Student: The target is a putative DNA binding protein from Enterobacterales.

Target sequence: MNPERLKSARKTAKLSQEKLGVMAGIDEATARSRVSQYEKGFHTPSFELVKKFAMILNVPECYFYIVDDVFAAAVLQMYYTHQVPFLQHPDYEKLKQAEKLVDQLQKLIVELTNNSLR

Starting nanobody, numbered sequentially: QVQLQESGGGLVQAGGSLRLSCAASGSTDNIYLLGWYRQAPGKEREQVAGIILDEITWYADSVKGRFTISRDNDTVYLQMNSLKPEDTAVYYCAAVKAPGPGSPRLEMYWGQGTQVTVSS

The two are predicted to dock like this:
């Protein structure tokens, strides 16, 4: 598990280490210290605890394990949009238009081919 | 609701520098992306740089090595060095808020824009 990704996701959610730990079911007396140790990389949380962190912090579990930042960013975008990466990217509308035009051209080619074989 | 306020735009000679700032206010929890777009006259708006989950920085190839994005809490900065006439555009701060309770859709917020003009 990447400790920096845990810390970054927690800060984005505006949660303290103590609050995150308590929400994940860690005893209040040790919640802050245990989450701090996970964020420093001194200890690795169990997969069951990682699942709770992911749910609370609104990230997919895999985010904590992806080494490549570009791939991690693409996964997050997919997770939040359930669509192609860069949904808000300026070229997305152009891509949709291009797909529609290809479909129209394919239909025309079929019509012309059928007419030629008659 | 998220409000974004840009500052720091202006006129600069080629090779010069500018630093843009953007302050986010309102409901700023769960802003997963905070960054900068730009739009030159007659061109489509393009991504310039962004910070994802307060960790992952991304840069367009055209600005890589010249621009540096940074974040301090809910304020994002764009340090623009070695400016070129091609960098002339309106620069927009953007925030993307992840879906959550009471907000089932991804929400995108824009600032008013700040003009950057680079003269040769």

Tutor: All structures and effects of mutations here come from computational prediction, not measurement.

Student: What do Asp54Gly and Thr57Pro do in the binder's CDR2?

Tutor: Computed binding is essentially unchanged, so the starting design remains the parent. The pose shifts and Asp54's salt bridge to target Lys11 disappears, leaving glycine grazing target Thr12. That bridge seems dispensable. Neither residue at 57 makes steady contact.

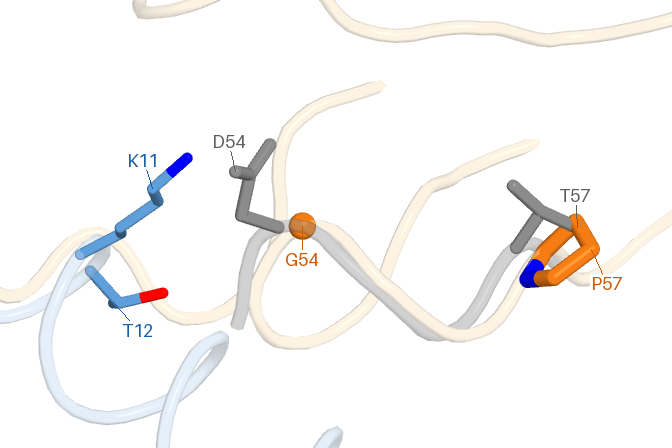
Asp54Gly and Thr57Pro near target Lys11 and Thr12, with old side chains gray, new ones orange and target residues blue. Dashes in these pictures mark polar contacts in a single prediction; the description keeps to bonds found in a majority of the models.

Student: And Thr57Pro with Ala98Ser in CDR3?

Tutor: Computed binding goes up sharply, making this the parent. Ser98 gives up alanine's contact with target Tyr80 and brushes target Asn58, while Pro57 grazes target Ala73. The pose shifts, and binder Thr28 gains a hydrogen bond to target Lys14. That repositioning may matter, but neither mutation can be credited alone.

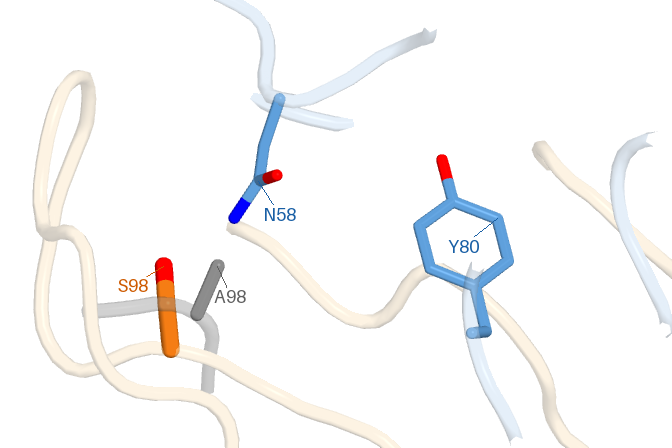
Ala98Ser beside target Asn58 and Tyr80.

Student: What about Tyr32His in CDR1?

Tutor: Predicted binding holds level, and the parent stays. Histidine loses tyrosine's contacts with target Thr12 and Asn58 but still meets Tyr80, so a smaller ring appears sufficient.

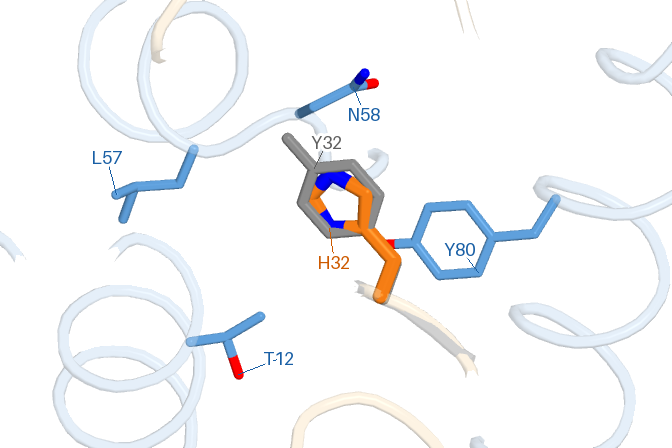
Tyr32His with target Thr12, Asn58 and Tyr80.

Student: Suppose we combine Leu33Phe, Ile52Pro, Ile56Thr and Ser103Gln?

Tutor: The set is computed to be strongly unfavorable and is dropped. No reliable pose emerges. In the parent, Ile52 rests against target Ala73, Leu76 and Tyr80, and Ile56 against Asp69 and Ala73. Disturbing that largely hydrophobic packing could be costly, though any of the mutations might be responsible.

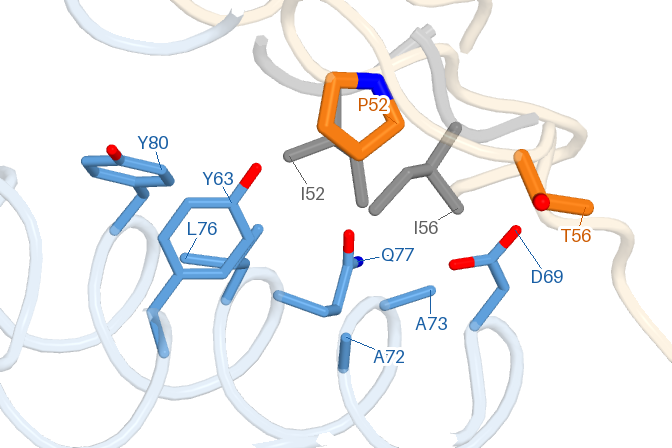
Ile52Pro and Ile56Thr, laid onto the parent's pose, near target Asp69, Ala73, Leu76 and Tyr80.

Student: How does Met108Leu in CDR3 fare?

Tutor: It is predicted to boost binding and becomes the parent. Methionine touched target Leu87, whereas leucine lies against Val84. A branched, less flexible side chain may suit this nonpolar patch. Binder Glu55 also regains a salt bridge to target Arg5 and a hydrogen bond to Tyr63.

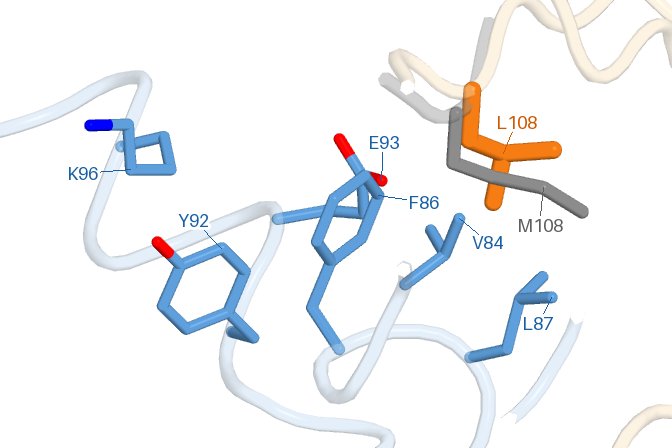
Model of Met108Leu near target Val84, Phe86 and Leu87.

Student: Back in CDR2, what does Leu53His do?

Tutor: Computed binding goes down steeply, so we keep leucine. It nestles among target Thr12, Val59, Tyr63 and Leu76, with a backbone hydrogen bond to Thr12. Histidine loses that bond and the Val59 and Leu76 contacts, touching Ser8 and Ala9 instead. Its polar ring probably suits the greasy recess poorly.

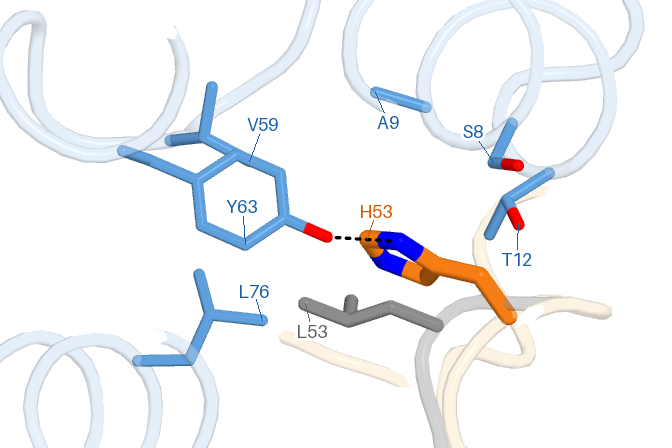
Leu53His, with the old binder laid onto the new pose, among target Ser8, Thr12, Val59, Tyr63 and Leu76.

Student: And Leu53Val?

Tutor: This is predicted to diminish binding greatly, and leucine stays. Valine touches target Ala9, Val59, Tyr63 and Tyr80 but loses Thr12 and Leu76, and binder Glu55 loses its salt bridge. Being hydrophobic seems insufficient without the reach or shape.

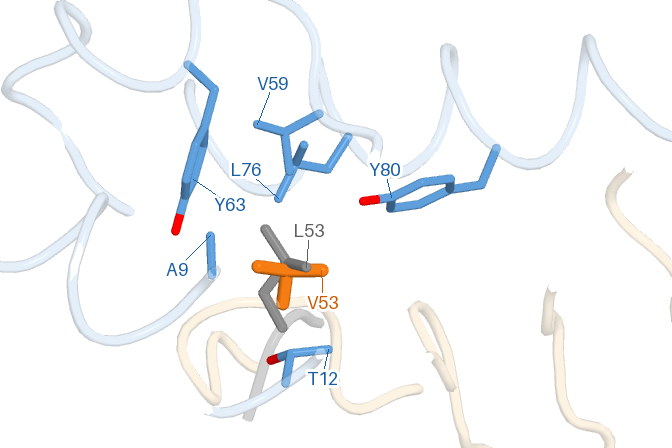
Leu53Val among target Ala9, Thr12, Val59, Tyr63 and Leu76.

Student: What happens with Asn30Leu, Tyr32His, Ile56Leu and Pro104Arg?

Tutor: Together they are computed to be favorable, and all enter the parent. In CDR1, Leu30 preserves the backbone hydrogen bond to target Thr12, and His32 hydrogen-bonds to target Tyr80. Leu56 extends its contact from target Ala73 to Asp69 and Ala72. In CDR3, Arg104 meets target Met55, where proline only skimmed Gln83. Binder Ser98 and Ser103 also gain hydrogen bonds to target Asn58. This step cannot apportion the credit.

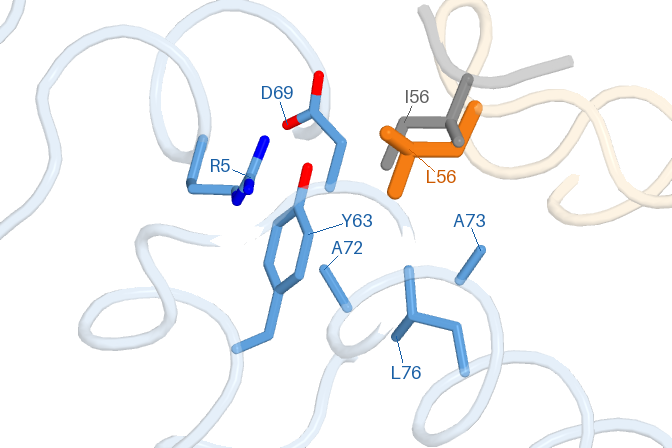
Ile56Leu beside target Asp69, Ala72 and Ala73.

Student: What about Leu56Pro?

Tutor: Computed binding goes up, and this becomes the parent. Proline keeps only target Asp69, losing Ala72 and Ala73, but binder Leu53 gains contact with target Ala9, and Asp54 hydrogen-bonds to target Ser8. Next to Pro57, it may stiffen CDR2 in a shape that positions these neighbors well.

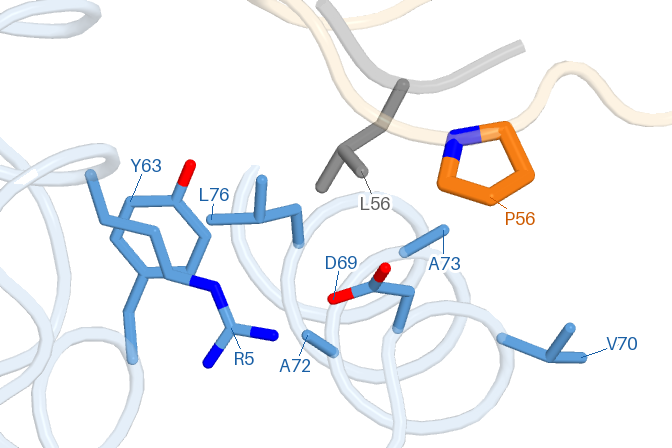
Leu56Pro near target Asp69, Ala72 and Ala73.

Student: Then Asp54Tyr, in the same loop?

Tutor: There is no appreciable change in computed binding, so the parent stands. Tyrosine leans on target Ser8 without aspartate's hydrogen bond. As in the first step, position 54 looks tolerant.

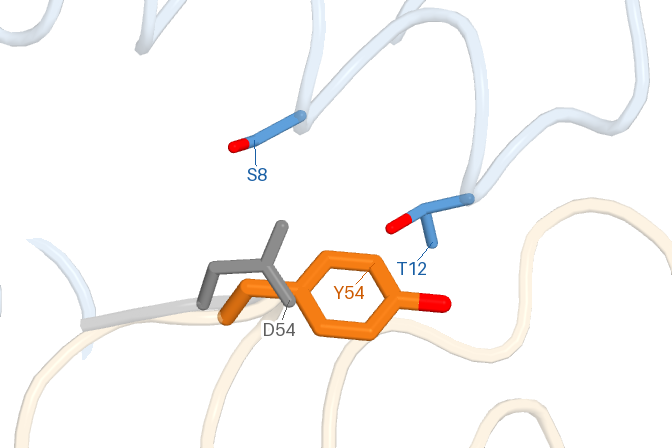
Asp54Tyr near target Ser8 and Thr12.

Student: How about Thr28Ser in CDR1?

Tutor: It is computed to be highly unfavorable and is discarded. Serine still hydrogen-bonds to target Lys14, yet the pose shifts. Binder Asp29 leaves Lys14, and Leu30 loses its hold on target Thr12 and Ala13. Threonine's branched shape may help organize the loop, which a hydroxyl alone would not do.

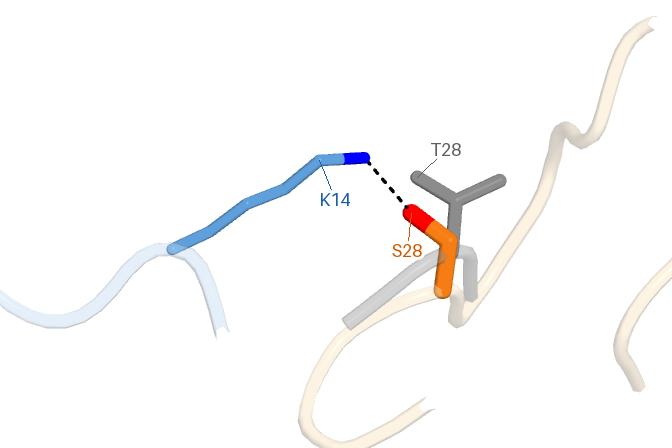
Thr28Ser beside target Lys14.

Student: And His32Arg with Leu53Tyr?

Tutor: Computed binding goes down a long way, so neither is kept. Arg32 trades histidine's hydrogen bond to target Tyr80 for one to the Leu57 backbone. Tyr53 only grazes target Thr12, where leucine also met Ala9 and Tyr63. Binder Leu30 loses its backbone bond too. The bulkier pair may unseat both loops.

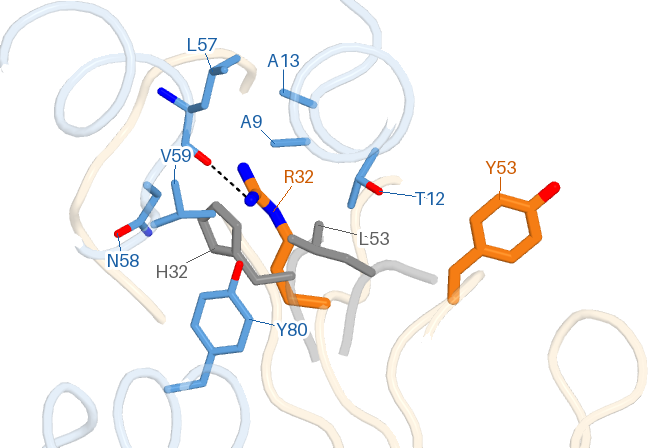
His32Arg and Leu53Tyr near target Thr12, Leu57 and Tyr80.

Student: What of Asp29Ile, Leu53Val, Ser98Tyr and Leu106Tyr?

Tutor: They are predicted to diminish binding severely, and the parent stays. In a shifted pose, Ile29 only skims target Lys14, and Val53 moves to target Ser8 and Leu76. Tyr98 gives up serine's hydrogen bond to target Asn58 to lie against Met55 and Ile56, while Tyr106 swaps target Val84 for Asn58. Leu53Val was costly alone earlier, so the others are hard to judge.

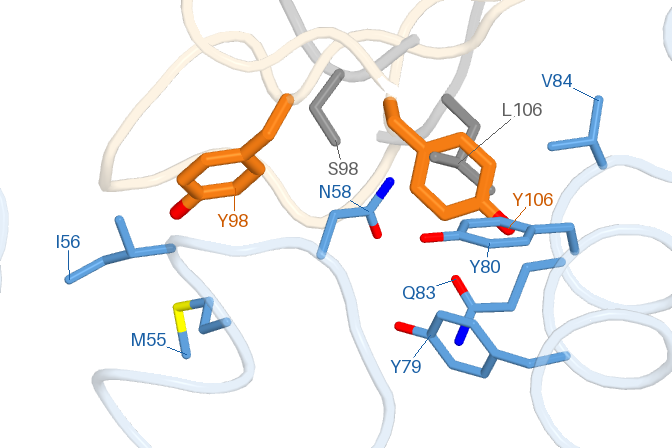
Leu106Tyr and Ser98Tyr near target Met55, Ile56, Asn58, Tyr80 and Val84.

Student: What does Gly102Arg do in CDR3?

Tutor: Predicted binding stays about the same, and glycine remains. Arginine keeps the backbone hydrogen bond to target Ile56 and adds a bond to the Met23 backbone. However, binder Arg104 loses its salt bridge to target Glu61 and hydrogen bond to Tyr79, so gains and losses may cancel.

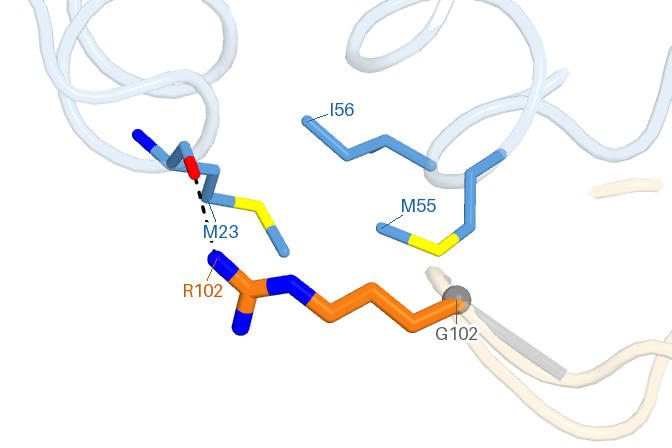
Gly102Arg beside target Met23 and Ile56.

Student: And Thr28Gln with Leu53Tyr?

Tutor: The pair is computed to be very unfavorable and is set aside. Tyr53 adds contacts with target Val59 and Leu76 and hydrogen bonds to Tyr80 and the Leu57 backbone. But Gln28 touches target Lys14 without threonine's hydrogen bond, the pose shifts, and binder Leu30 loses its bond to target Thr12. The resemblance to Thr28Ser suggests trouble in CDR1.

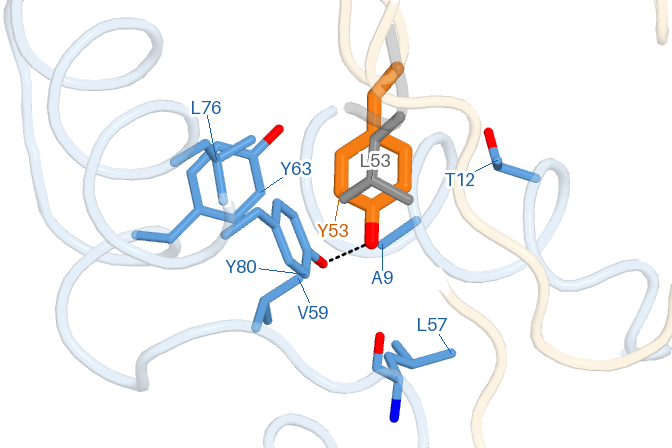
Leu53Tyr among target Leu57, Val59, Tyr63, Leu76 and Tyr80.

Student: What if we revert position 30 with Leu30Asn?

Tutor: Computed binding goes down, so leucine stays. Asparagine retains the backbone bond to target Thr12 and contact with Ala13, but loses Leu57. That nonpolar contact probably helps, and Leu30 may well have contributed when it first arrived.

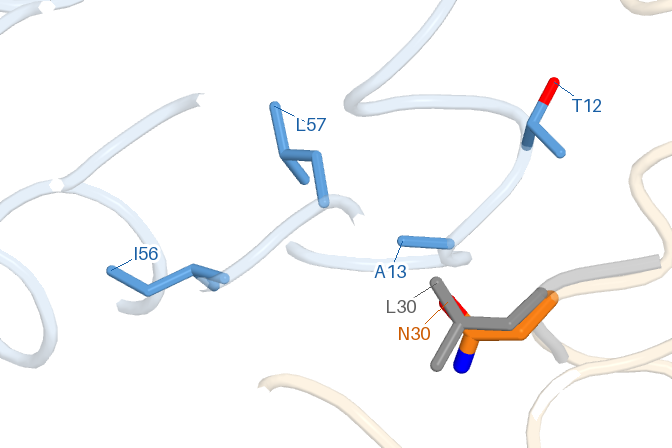
Leu30Asn near target Thr12, Ala13 and Leu57.

Student: How does Thr28Phe do?

Tutor: A large drop in binding is predicted, and threonine is retained. Phenylalanine cannot make the side-chain hydrogen bond to target Lys14 and finds no lasting contact. The binder's framework Asp74 also loses its salt bridge to that lysine.

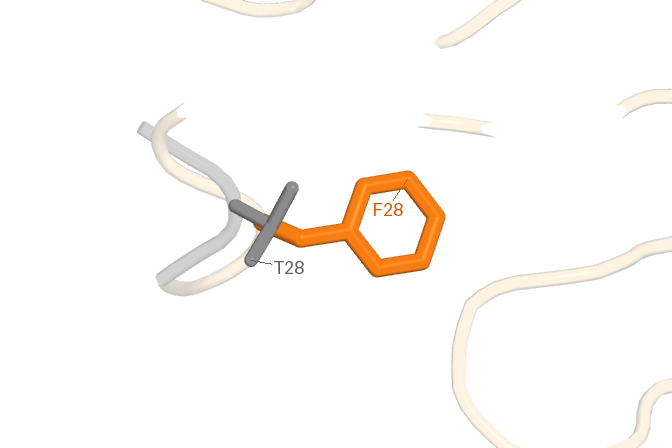
Thr28Phe, with the old binder laid onto the new pose and no target residue close enough to draw.

Student: And Leu53Tyr with Leu108Val?

Tutor: Computed binding hardly moves, so the parent stays. Tyr53 keeps leucine's contacts, adds target Val59 and Leu76, and hydrogen-bonds to Tyr80. Val108 holds target Val84 and Leu87 but loses Phe86. The effects may offset each other. Tyrosine can evidently fit here, which suggests its partner mutations mattered in the earlier losses.

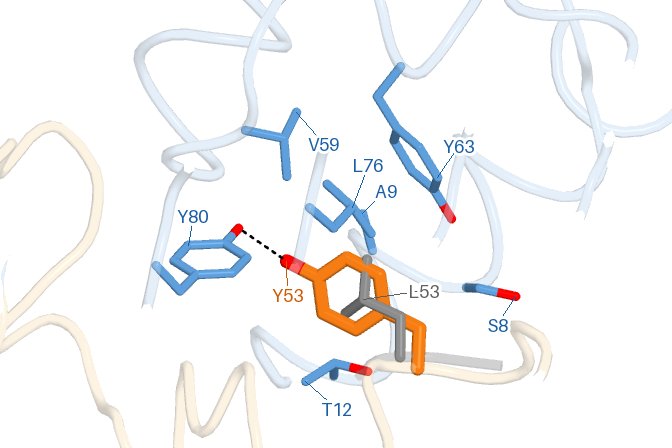
Leu53Tyr among target Ala9, Thr12, Val59, Tyr63, Leu76 and Tyr80.

Student: Which design is best overall?

Tutor: The parent established by Leu56Pro, predicted to bind far better than the start, with a confidently modelled interface. Its net mutations are Asn30Leu, Tyr32His, Ile56Pro, Thr57Pro, Ala98Ser, Pro104Arg and Met108Leu.

Final sequence: QVQLQESGGGLVQAGGSLRLSCAASGSTDLIHLLGWYRQAPGKEREQVAGIILDEPPWYADSVKGRFTISRDNDTVYLQMNSLKPEDTAVYYCAAVKSPGPGSRRLELYWGQGTQVTVSS

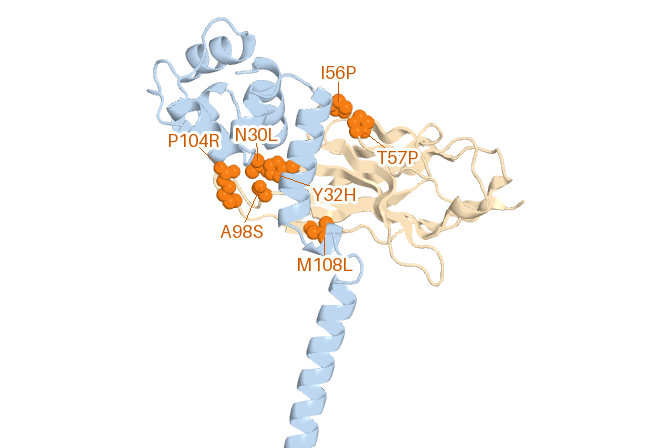
The final complex, with the target pale blue, the binder pale orange and side chains that differ from the start as orange spheres.

Student: What does this target want from a binder?

Tutor: In CDR1, the predictions favor threonine at 28, hydrogen-bonded to target Lys14, and leucine at 30, reaching target Leu57 while its backbone pairs with Thr12. A ring at 32, histidine or tyrosine, meets target Tyr80.

In CDR2, they favor leucine at 53 against target Ala9, Thr12 and Tyr63, with tyrosine a possible alternative, and proline at 56. Binder Ile52 supplies nonpolar packing and Glu55 pairs with target Arg5, though neither is tested alone.

In CDR3, they favor leucine at 108 on the hydrophobic patch of target Val84, Phe86 and Leu87. The best model also has binder Ser98, Ser103 and Arg104 hydrogen-bonded to target Asn58.

Binder positions 54 and 102 tolerate the changes tried. The predictions argue against replacing Thr28, even with serine, against histidine or valine at 53, and against mutations that pull CDR1 away from target Thr12 and Lys14.